# Side-chain swaps in a minibinder against a DUF6883 domain-containing protein

Target, a bacterial DUF6883 domain-containing protein: MKLPENTYIASEKLTKYLLIHRKRNDKSQWLSQAGYTIENWYMLLIDLKKLILSKDAVLVEKTEFGQMYEVRGKLHGPNGKNLSVLTVWMTDFETGNTRFITMYPDKRMVK

Starting binder, 77 residues: DNPYDFEGIPPDLGRRIARDFFDYAEEMRRKRGGDSISAFVAAVVEFSGYHSKDYGLSPDLLEDYLNDLYPKWERLQ

Predicted structure:
């Protein structure tokens, strides 16, 4: 089962969270290994959309607000390098809309 | 150096939020089991939905801040 094509990714998740340099827990450093930066943030958006179209979603936790899913795969970044990723999504019970929550390195395949 | 530094959240508020959240997340881990990343994110979504107004933050800002704390949470397990 795949997530809907109209699944929403808020651009602020990319521009104000994932791709912002931090002193600690810096996801932007990890993402930059494949060439994703704040300046080309839209490439990450496009590649996350492609990921959910190509890979099945795995049903995981249910929360009071919605059903959560994981989508695992590889992002082929702007510099030609791949990242193995675990991405987390939720379908909201009240609206039926599916949205991006966050992403992490996929430790099963990160070697 | 401030391990709770996050744009849009004053440092003292960030420390208080982290303490409150880690207590919540530990309770959820004990009651439900699970050490997966998805279990952590579920706790983040629920805590953010329940409590964002209590801290004067948008749910999205609180959600992003709490997800940023995952490496610290992982070390405490």
């Amino acid at each position: 089962m795949k997530l809907p094509e109209n699944t929403y990714i808020a651009s602020e998740k990319l521009t104000k969270y994932l791709l912002i340099h931090r002193k600690r827990n810096d996801k932007s450093q990890w993402l930059s290994q494949a060439g994703y930066t704040i300046e080309n943030w839209y490439m990450l958006l496009i590649d996350l959309k492609k990921l959910i179209l190509s890979k099945d979603a795995v049903l995981v936790e249910k929360t009071e607000f919605g059903q959560m899913y994981e989508v695992r795969g590889k992002l082929h970044g702007p510099n030609g390098k791949n990242l193995s990723v675990l991405t987390v999504w939720m379908t909201d019970f009240e609206t039926g809309n599916t949205r991006f929550i966050t992403m992490y390195p996929d430790k099963r395949m990160v070697k | 150096d401030n391990p709770y530094d996050f744009e849009g959240i004053p440092p003292d508020l960030g420390r208080r939020i982290a303490r409150d959240f880690f207590d919540y997340a530990e309770e959820m881990r004990r009651k439900r089991g699970g050490d997966s990343i998805s279990a952590f994110v579920a706790a983040v979504v629920e805590f953010s939905g329940y409590h964002s107004k209590d801290y004067g933050l948008s749910p999205d800002l609180l959600e992003d801040y709490l997800n940023d704390l995952y490496p610290k949470w992982e070390r405490l397990q």

Helix 2 of the binder lay across the target's hydrophobic Met68, Val88, Met90 and Ile101 and the stretch from Val60 to Phe65. Helix 3 met target Lys13, Tyr17, Asn25, Arg99 and Tyr104, while the binder's N-terminal loop touched target Arg22.

All structures were computed, and every statement about binding reflects a prediction for the interface, not a measurement. Each variant was built on and compared with the incumbent, the best design so far.

## Phenylalanine in place of Glu46, leucine in place of Asp68

Predicted affinity fell sharply with these swaps. Glu46 in helix 2 had hydrogen-bonded to the backbone of target Glu64, and Asp68 in helix 3 had contacted target Asn25. Hydrophobic replacements may have suited these polar partners poorly, but the variant could not be placed reliably.

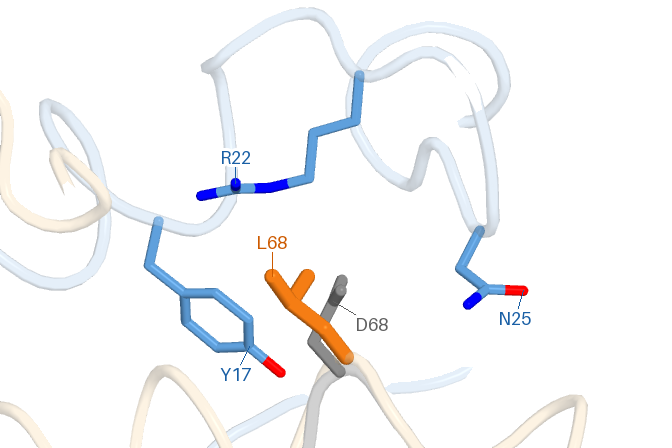
Leucine (orange) in place of Asp68 (gray), overlaid on the earlier pose, with target Tyr17, Arg22 and Asn25 (blue). Dashes in these pictures mark polar contacts in a single prediction; the discussion ignores those that don't recur across predictions.

## Leucine in place of Ala42, glutamine in place of Pro71

This pair caused a large fall in predicted affinity. Ala42 in helix 2 had fitted against target Glu61 and Met68; leucine kept only Glu61, and neighboring contacts were lost, suggesting crowding. In helix 3, position 71 switched from target Asn25 to Asp26 and may also have contributed.

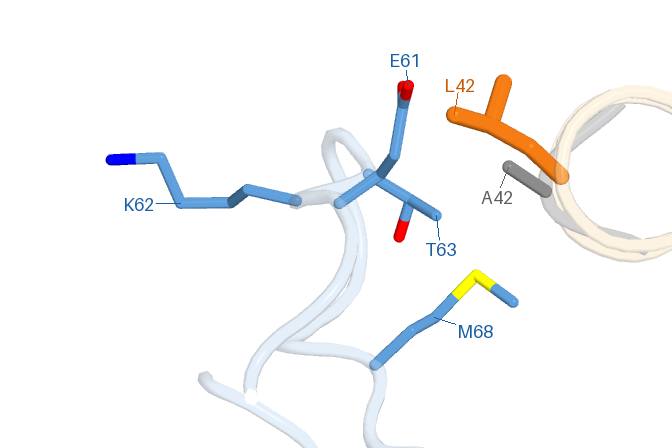
Leucine in place of Ala42, with target Glu61, Thr63 and Met68.

## Valine in place of Ile37, proline in place of Asp64

Predicted affinity fell steeply. Val37 in helix 2 retained target Tyr104 and added Leu86, but Pro64 lost the salt bridge to target Lys13. Lacking a backbone amide hydrogen, proline may also have strained helix 3.

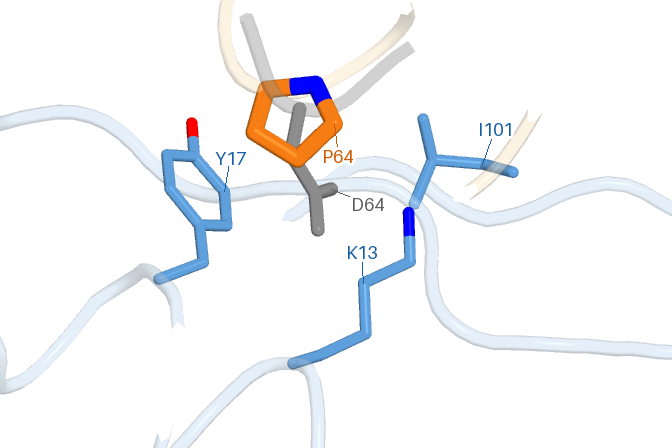
Proline in place of Asp64, with target Lys13, Tyr17 and Ile101.

## Valine in place of Lys72

With this single swap in helix 3, predicted affinity fell. Neither side chain touched the target consistently, and although binder Asp64 lost its packing against target Lys13, the contacts offered no clear explanation.

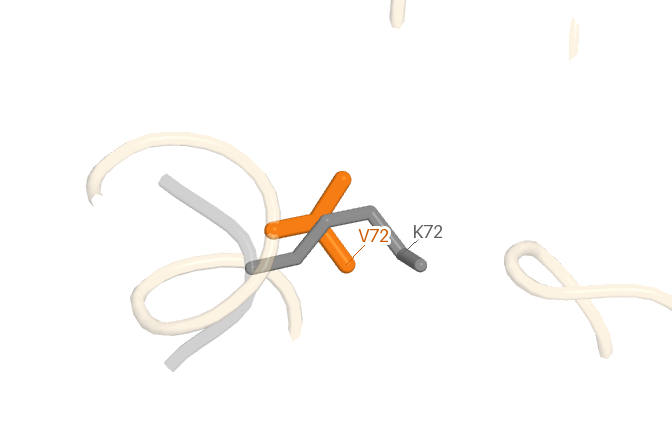
Valine in place of Lys72, with no target residue near enough to draw.

## Threonine in place of Ser38

Predicted affinity rose, and the Thr38 variant became the incumbent. This helix 2 position still rested on target Val60, but its hydrogen bond moved from target Glu70 to Glu61. Binder Ser36 and the Ala39 backbone also bonded to Glu61, and binder Ile37 reached target Leu86. The added methyl group may have settled this end of the helix.

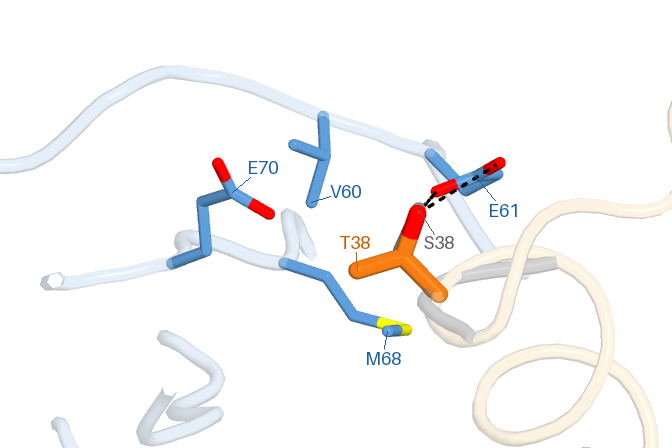
Threonine in place of Ser38, with target Val60, Glu61 and Glu70.

## Histidine in place of Thr38, tryptophan in place of Tyr50

These helix 2 swaps brought a fall in predicted affinity. His38 bonded to target Glu70, and the hydrogen bonds around target Glu61 disappeared. Since Trp50 kept target Glu64 and Phe65, the bulky histidine seemed the likelier cause, though it was not tested alone.

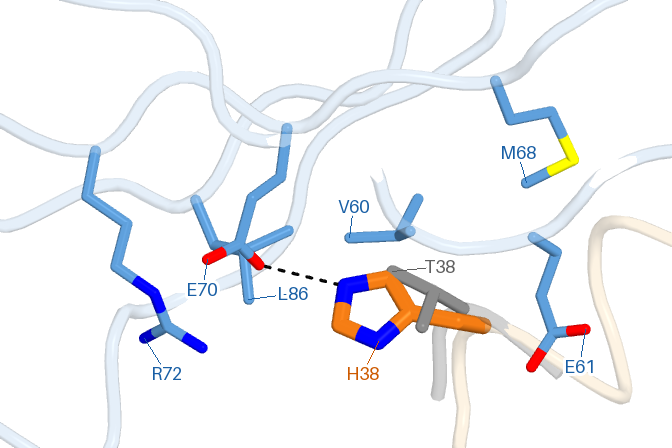
Histidine in place of Thr38, with target Val60, Glu61 and Glu70.

## Histidine in place of Phe6, phenylalanine in place of Val45

Predicted affinity fell below the incumbent's. In the loop, His6 kept target Arg22 but lost Tyr17. In helix 2, Phe45 kept target Met90 and traded Ile101 for Phe65 and Arg99. Binder Glu63 lost its salt bridge to that arginine, possibly because the ring intruded.

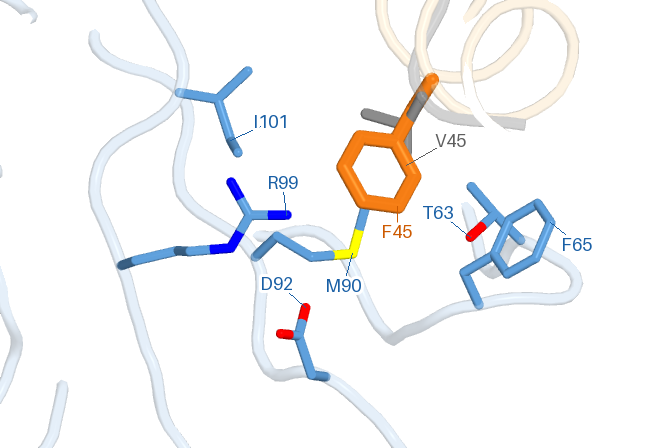
Phenylalanine in place of Val45, with target Phe65, Met90, Arg99 and Ile101.

## Serine in place of Thr38, tryptophan in place of Pro71

The result was a large fall in predicted affinity. Ser38 still bonded to target Glu61, but binder Ser36 and Ala39 no longer did. Trp71 spread over target Asp26, Lys27, Trp30, Tyr104 and Pro105, far beyond proline's reach. That extra contact did not offset the return to serine and may itself have been unfavorable.

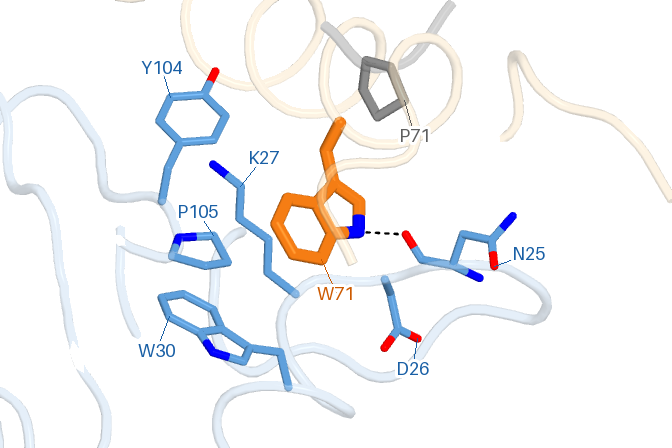
Tryptophan in place of Pro71, with target Asn25, Trp30 and Tyr104.

## Glutamine in place of Ala39, proline in place of Asp64

Predicted affinity fell far below the incumbent's. Gln39 in helix 2 leaned on target Glu61 without alanine's backbone hydrogen bond. Pro64 again gave up the salt bridge to target Lys13, so both helices lost a polar link.

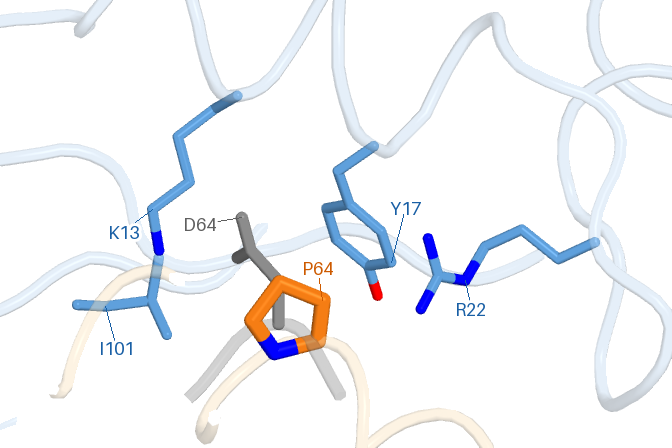
Proline in place of Asp64, with target Lys13, Tyr17 and Arg22.

## Asparagine in place of Asp60, proline in place of Asp64

A steep fall in predicted affinity followed these helix 3 swaps. Asp60 had only grazed target Arg99, and Asn60 made no lasting contact. Pro64 kept only target Tyr17. Its presence in three heavy losses made it the probable cause, although it was never isolated.

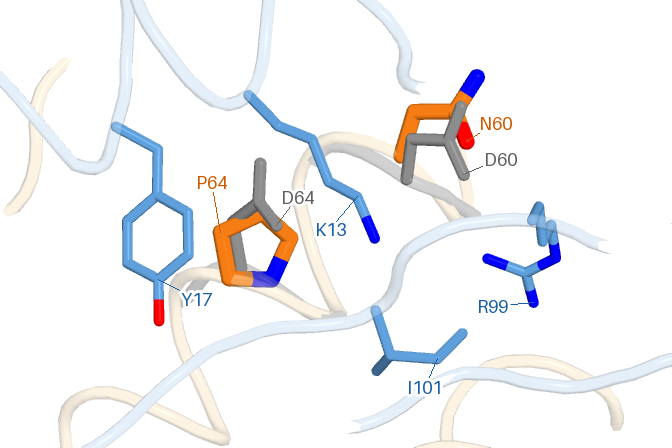
Asparagine in place of Asp60 and proline in place of Asp64, with target Lys13, Tyr17 and Arg99.

## Tryptophan in place of Asp1, methionine in place of Ile37

For this variant, predicted affinity fell. The binder's first residue lost its salt bridge to target Lys23. Met37 kept target Tyr104 but not Leu86, and binder Ser36 and Ala39 lost their bonds to target Glu61, suggesting that branched isoleucine seated helix 2 better.

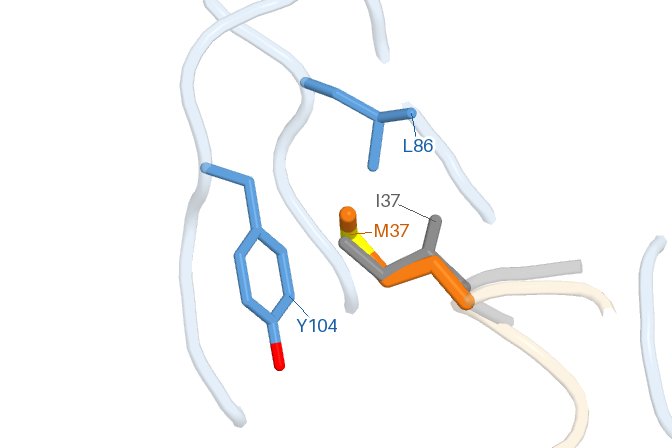
Methionine in place of Ile37, with target Leu86 and Tyr104.

## Tryptophan in place of Asp1

Alone, Trp1 left predicted affinity about level and was not kept. It merely brushed target Lys23, so the terminal salt bridge appeared dispensable. This pointed to Met37 as the source of the preceding fall.

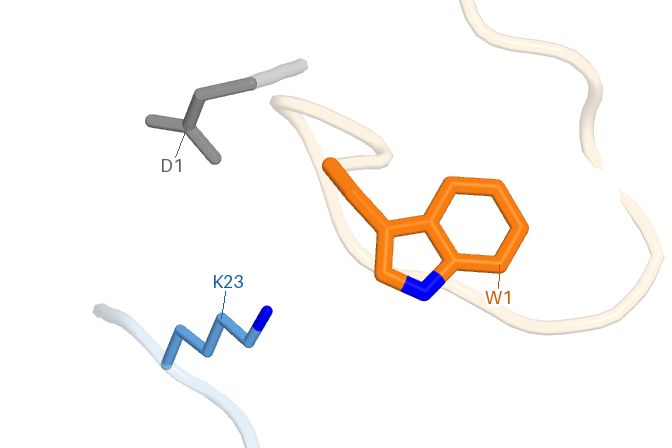
Tryptophan in place of Asp1, with target Lys23.

## Lysine in place of Tyr50, serine in place of Asp68

Predicted affinity rose, and both swaps joined Thr38 in the incumbent. Lys50 preserved packing against target Glu64 and Phe65 and added a salt bridge to Glu64, as suits a long chain with a positive tip. Ser68 kept the backbone hydrogen bond to target Asn25 but lost aspartate's additional bond. The new charge pair was a plausible cause, but the swaps were not separated.

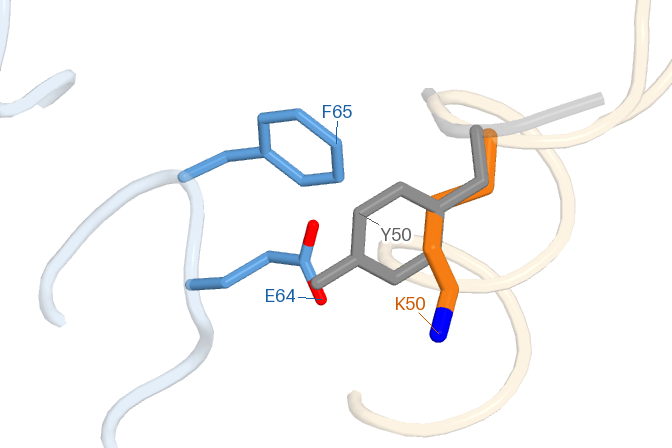
Lysine in place of Tyr50, with target Glu64 and Phe65.

## Asparagine in place of Asp64

Predicted affinity hardly moved, and the incumbent stood. Asn64 stayed against target Lys13 and Tyr17, with a hydrogen bond replacing the salt bridge. A neutral polar partner for that lysine apparently sufficed.

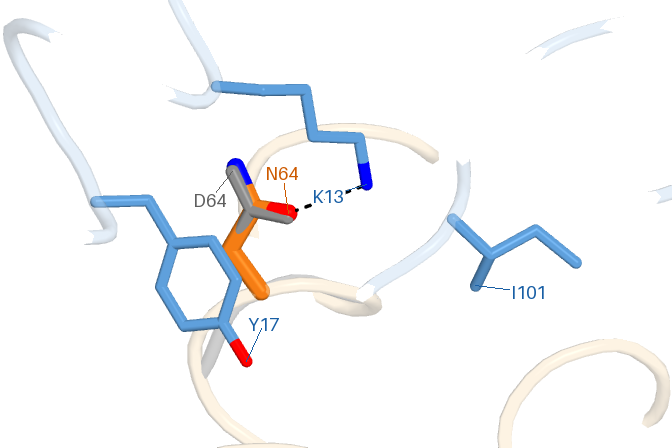
Asparagine in place of Asp64, with target Lys13 and Tyr17.

## Alanine in place of Asp64, valine in place of Ser68

With these helix 3 swaps, predicted affinity fell sharply. Ala64 lost target Lys13, while Val68 pressed against target Tyr17 and Arg22, and binder Phe6 lost its hold on that tyrosine. Alanine favors helices, so the missing polar contact or valine's bulk seemed likelier causes than strain at position 64.

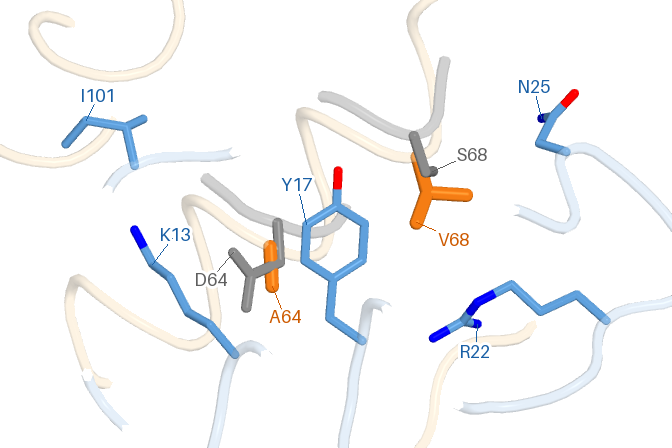
Alanine in place of Asp64 and valine in place of Ser68, with target Lys13, Tyr17 and Arg22.

## Proline in place of Glu7, valine in place of Lys72

This pair produced a rise in predicted affinity, and both swaps were carried forward. Pro7 only skimmed target Ile20, as Val72 did target Asn25. However, the backbones of binder Pro3 and Asp5 gained hydrogen bonds to target Asn25 and Arg22, respectively, and binder Ser68 also bonded to Arg22. Proline may have stiffened the loop in a useful shape. Val72 alone had been unfavorable in the starting design, which hinted at Pro7 as the contributor without establishing it.

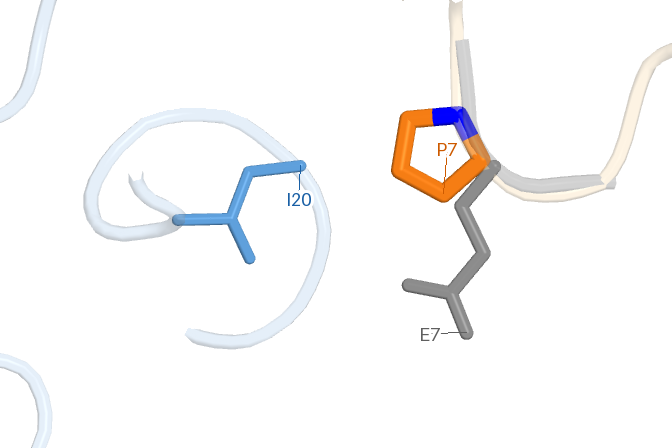
Proline in place of Glu7, with target Ile20.

## Methionine in place of Lys50, valine in place of Ser68

Predicted affinity fell by a wide margin. Met50 retained target Phe65 but lost the salt bridge to Glu64, and Val68 lacked the hydroxyl to bond with target Arg22. The binder shifted and its new loop hydrogen bonds vanished, suggesting that one or both polar side chains had helped position it.

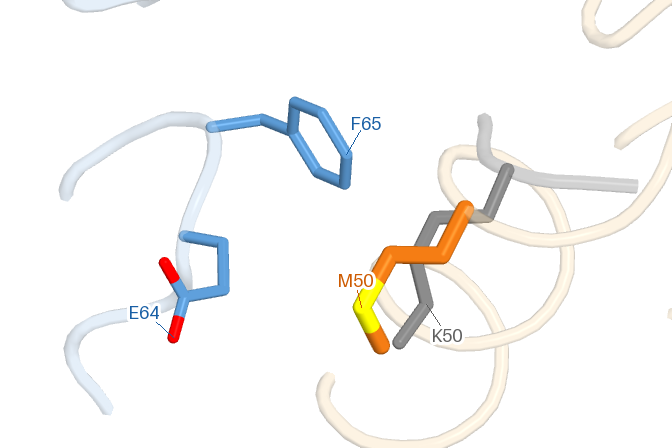
Methionine in place of Lys50, with target Glu64 and Phe65.

## Tyrosine in place of Pro3

This loop swap left predicted affinity essentially unchanged and was not retained. Tyr3 added contact with target Arg24 and preserved the bond to target Asn25, a backbone interaction that apparently did not require proline.

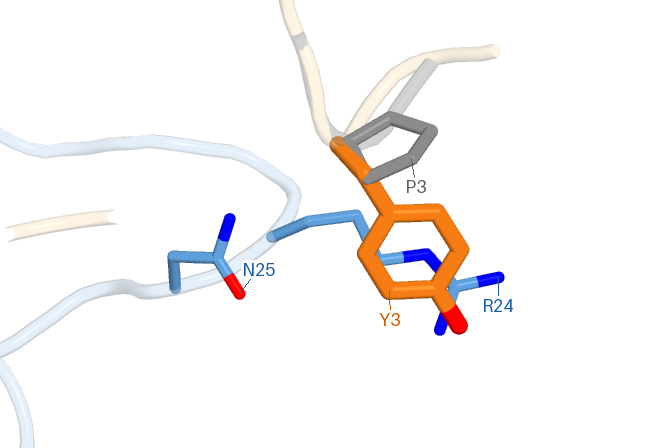
Tyrosine in place of Pro3, with target Arg24 and Asn25.

## Isoleucine in place of Gly49, histidine in place of Lys50

Predicted affinity held roughly steady, so the incumbent remained. In helix 2, Ile49 lay against target Phe65, which glycine had scarcely reached, and His50 hydrogen-bonded to target Glu64. Added packing may have balanced the lost salt bridge, or neither change mattered much.

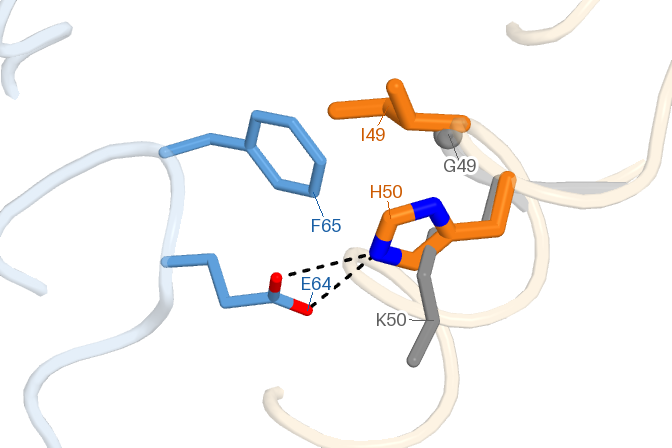
Isoleucine in place of Gly49 and histidine in place of Lys50, with target Glu64 and Phe65.

## The resulting design and the target's preferences

The best design overall: DNPYDFPGIPPDLGRRIARDFFDYAEEMRRKRGGDSITAFVAAVVEFSGKHSKDYGLSPDLLEDYLNSLYPVWERLQ

It carried Pro7, Thr38, Lys50, Ser68 and Val72. Its predicted affinity was far above the starting binder's, and its interface was modelled with confidence.

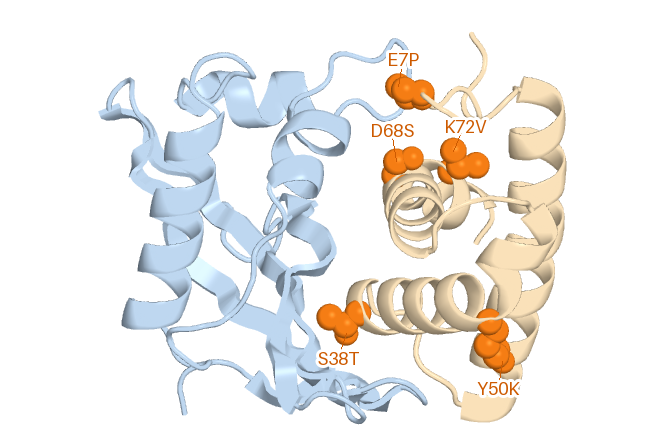
The final complex, with the target pale blue, the binder pale orange and the swapped side chains as orange spheres.

In binder helix 2, the predictions favored compact hydrophobic residues: Ile37 on target Tyr104, Val41 and Ala42 on target Met68, and Val45 on target Met90 and Ile101. Around these they favored polar partners, with threonine at 38 supporting hydrogen bonds to target Glu61, and Glu46 bonding to the backbone of target Glu64. Position 50 suited lysine, or histidine alongside Ile49, bonding to target Glu64 while lying against Phe65.

In helix 3, the favored designs paired binder Glu63 with target Lys13 and Arg99, and set binder Asn67 and Tyr70 against target Tyr104. They had aspartate or asparagine at 64 for target Lys13, and a small polar serine at 68 near target Arg22. The binder's loop contributed Phe6 and backbone hydrogen bonds, and tolerated aromatic residues at 1 and 3.

Mostly on evidence from paired swaps, the predictions disfavored proline or alanine at binder position 64, hydrophobic residues at 46 and 68, methionine at 37, and bulkier side chains at 38, 42, 45 and 71. Overall, they favored a close fit with intact polar contacts over added bulk.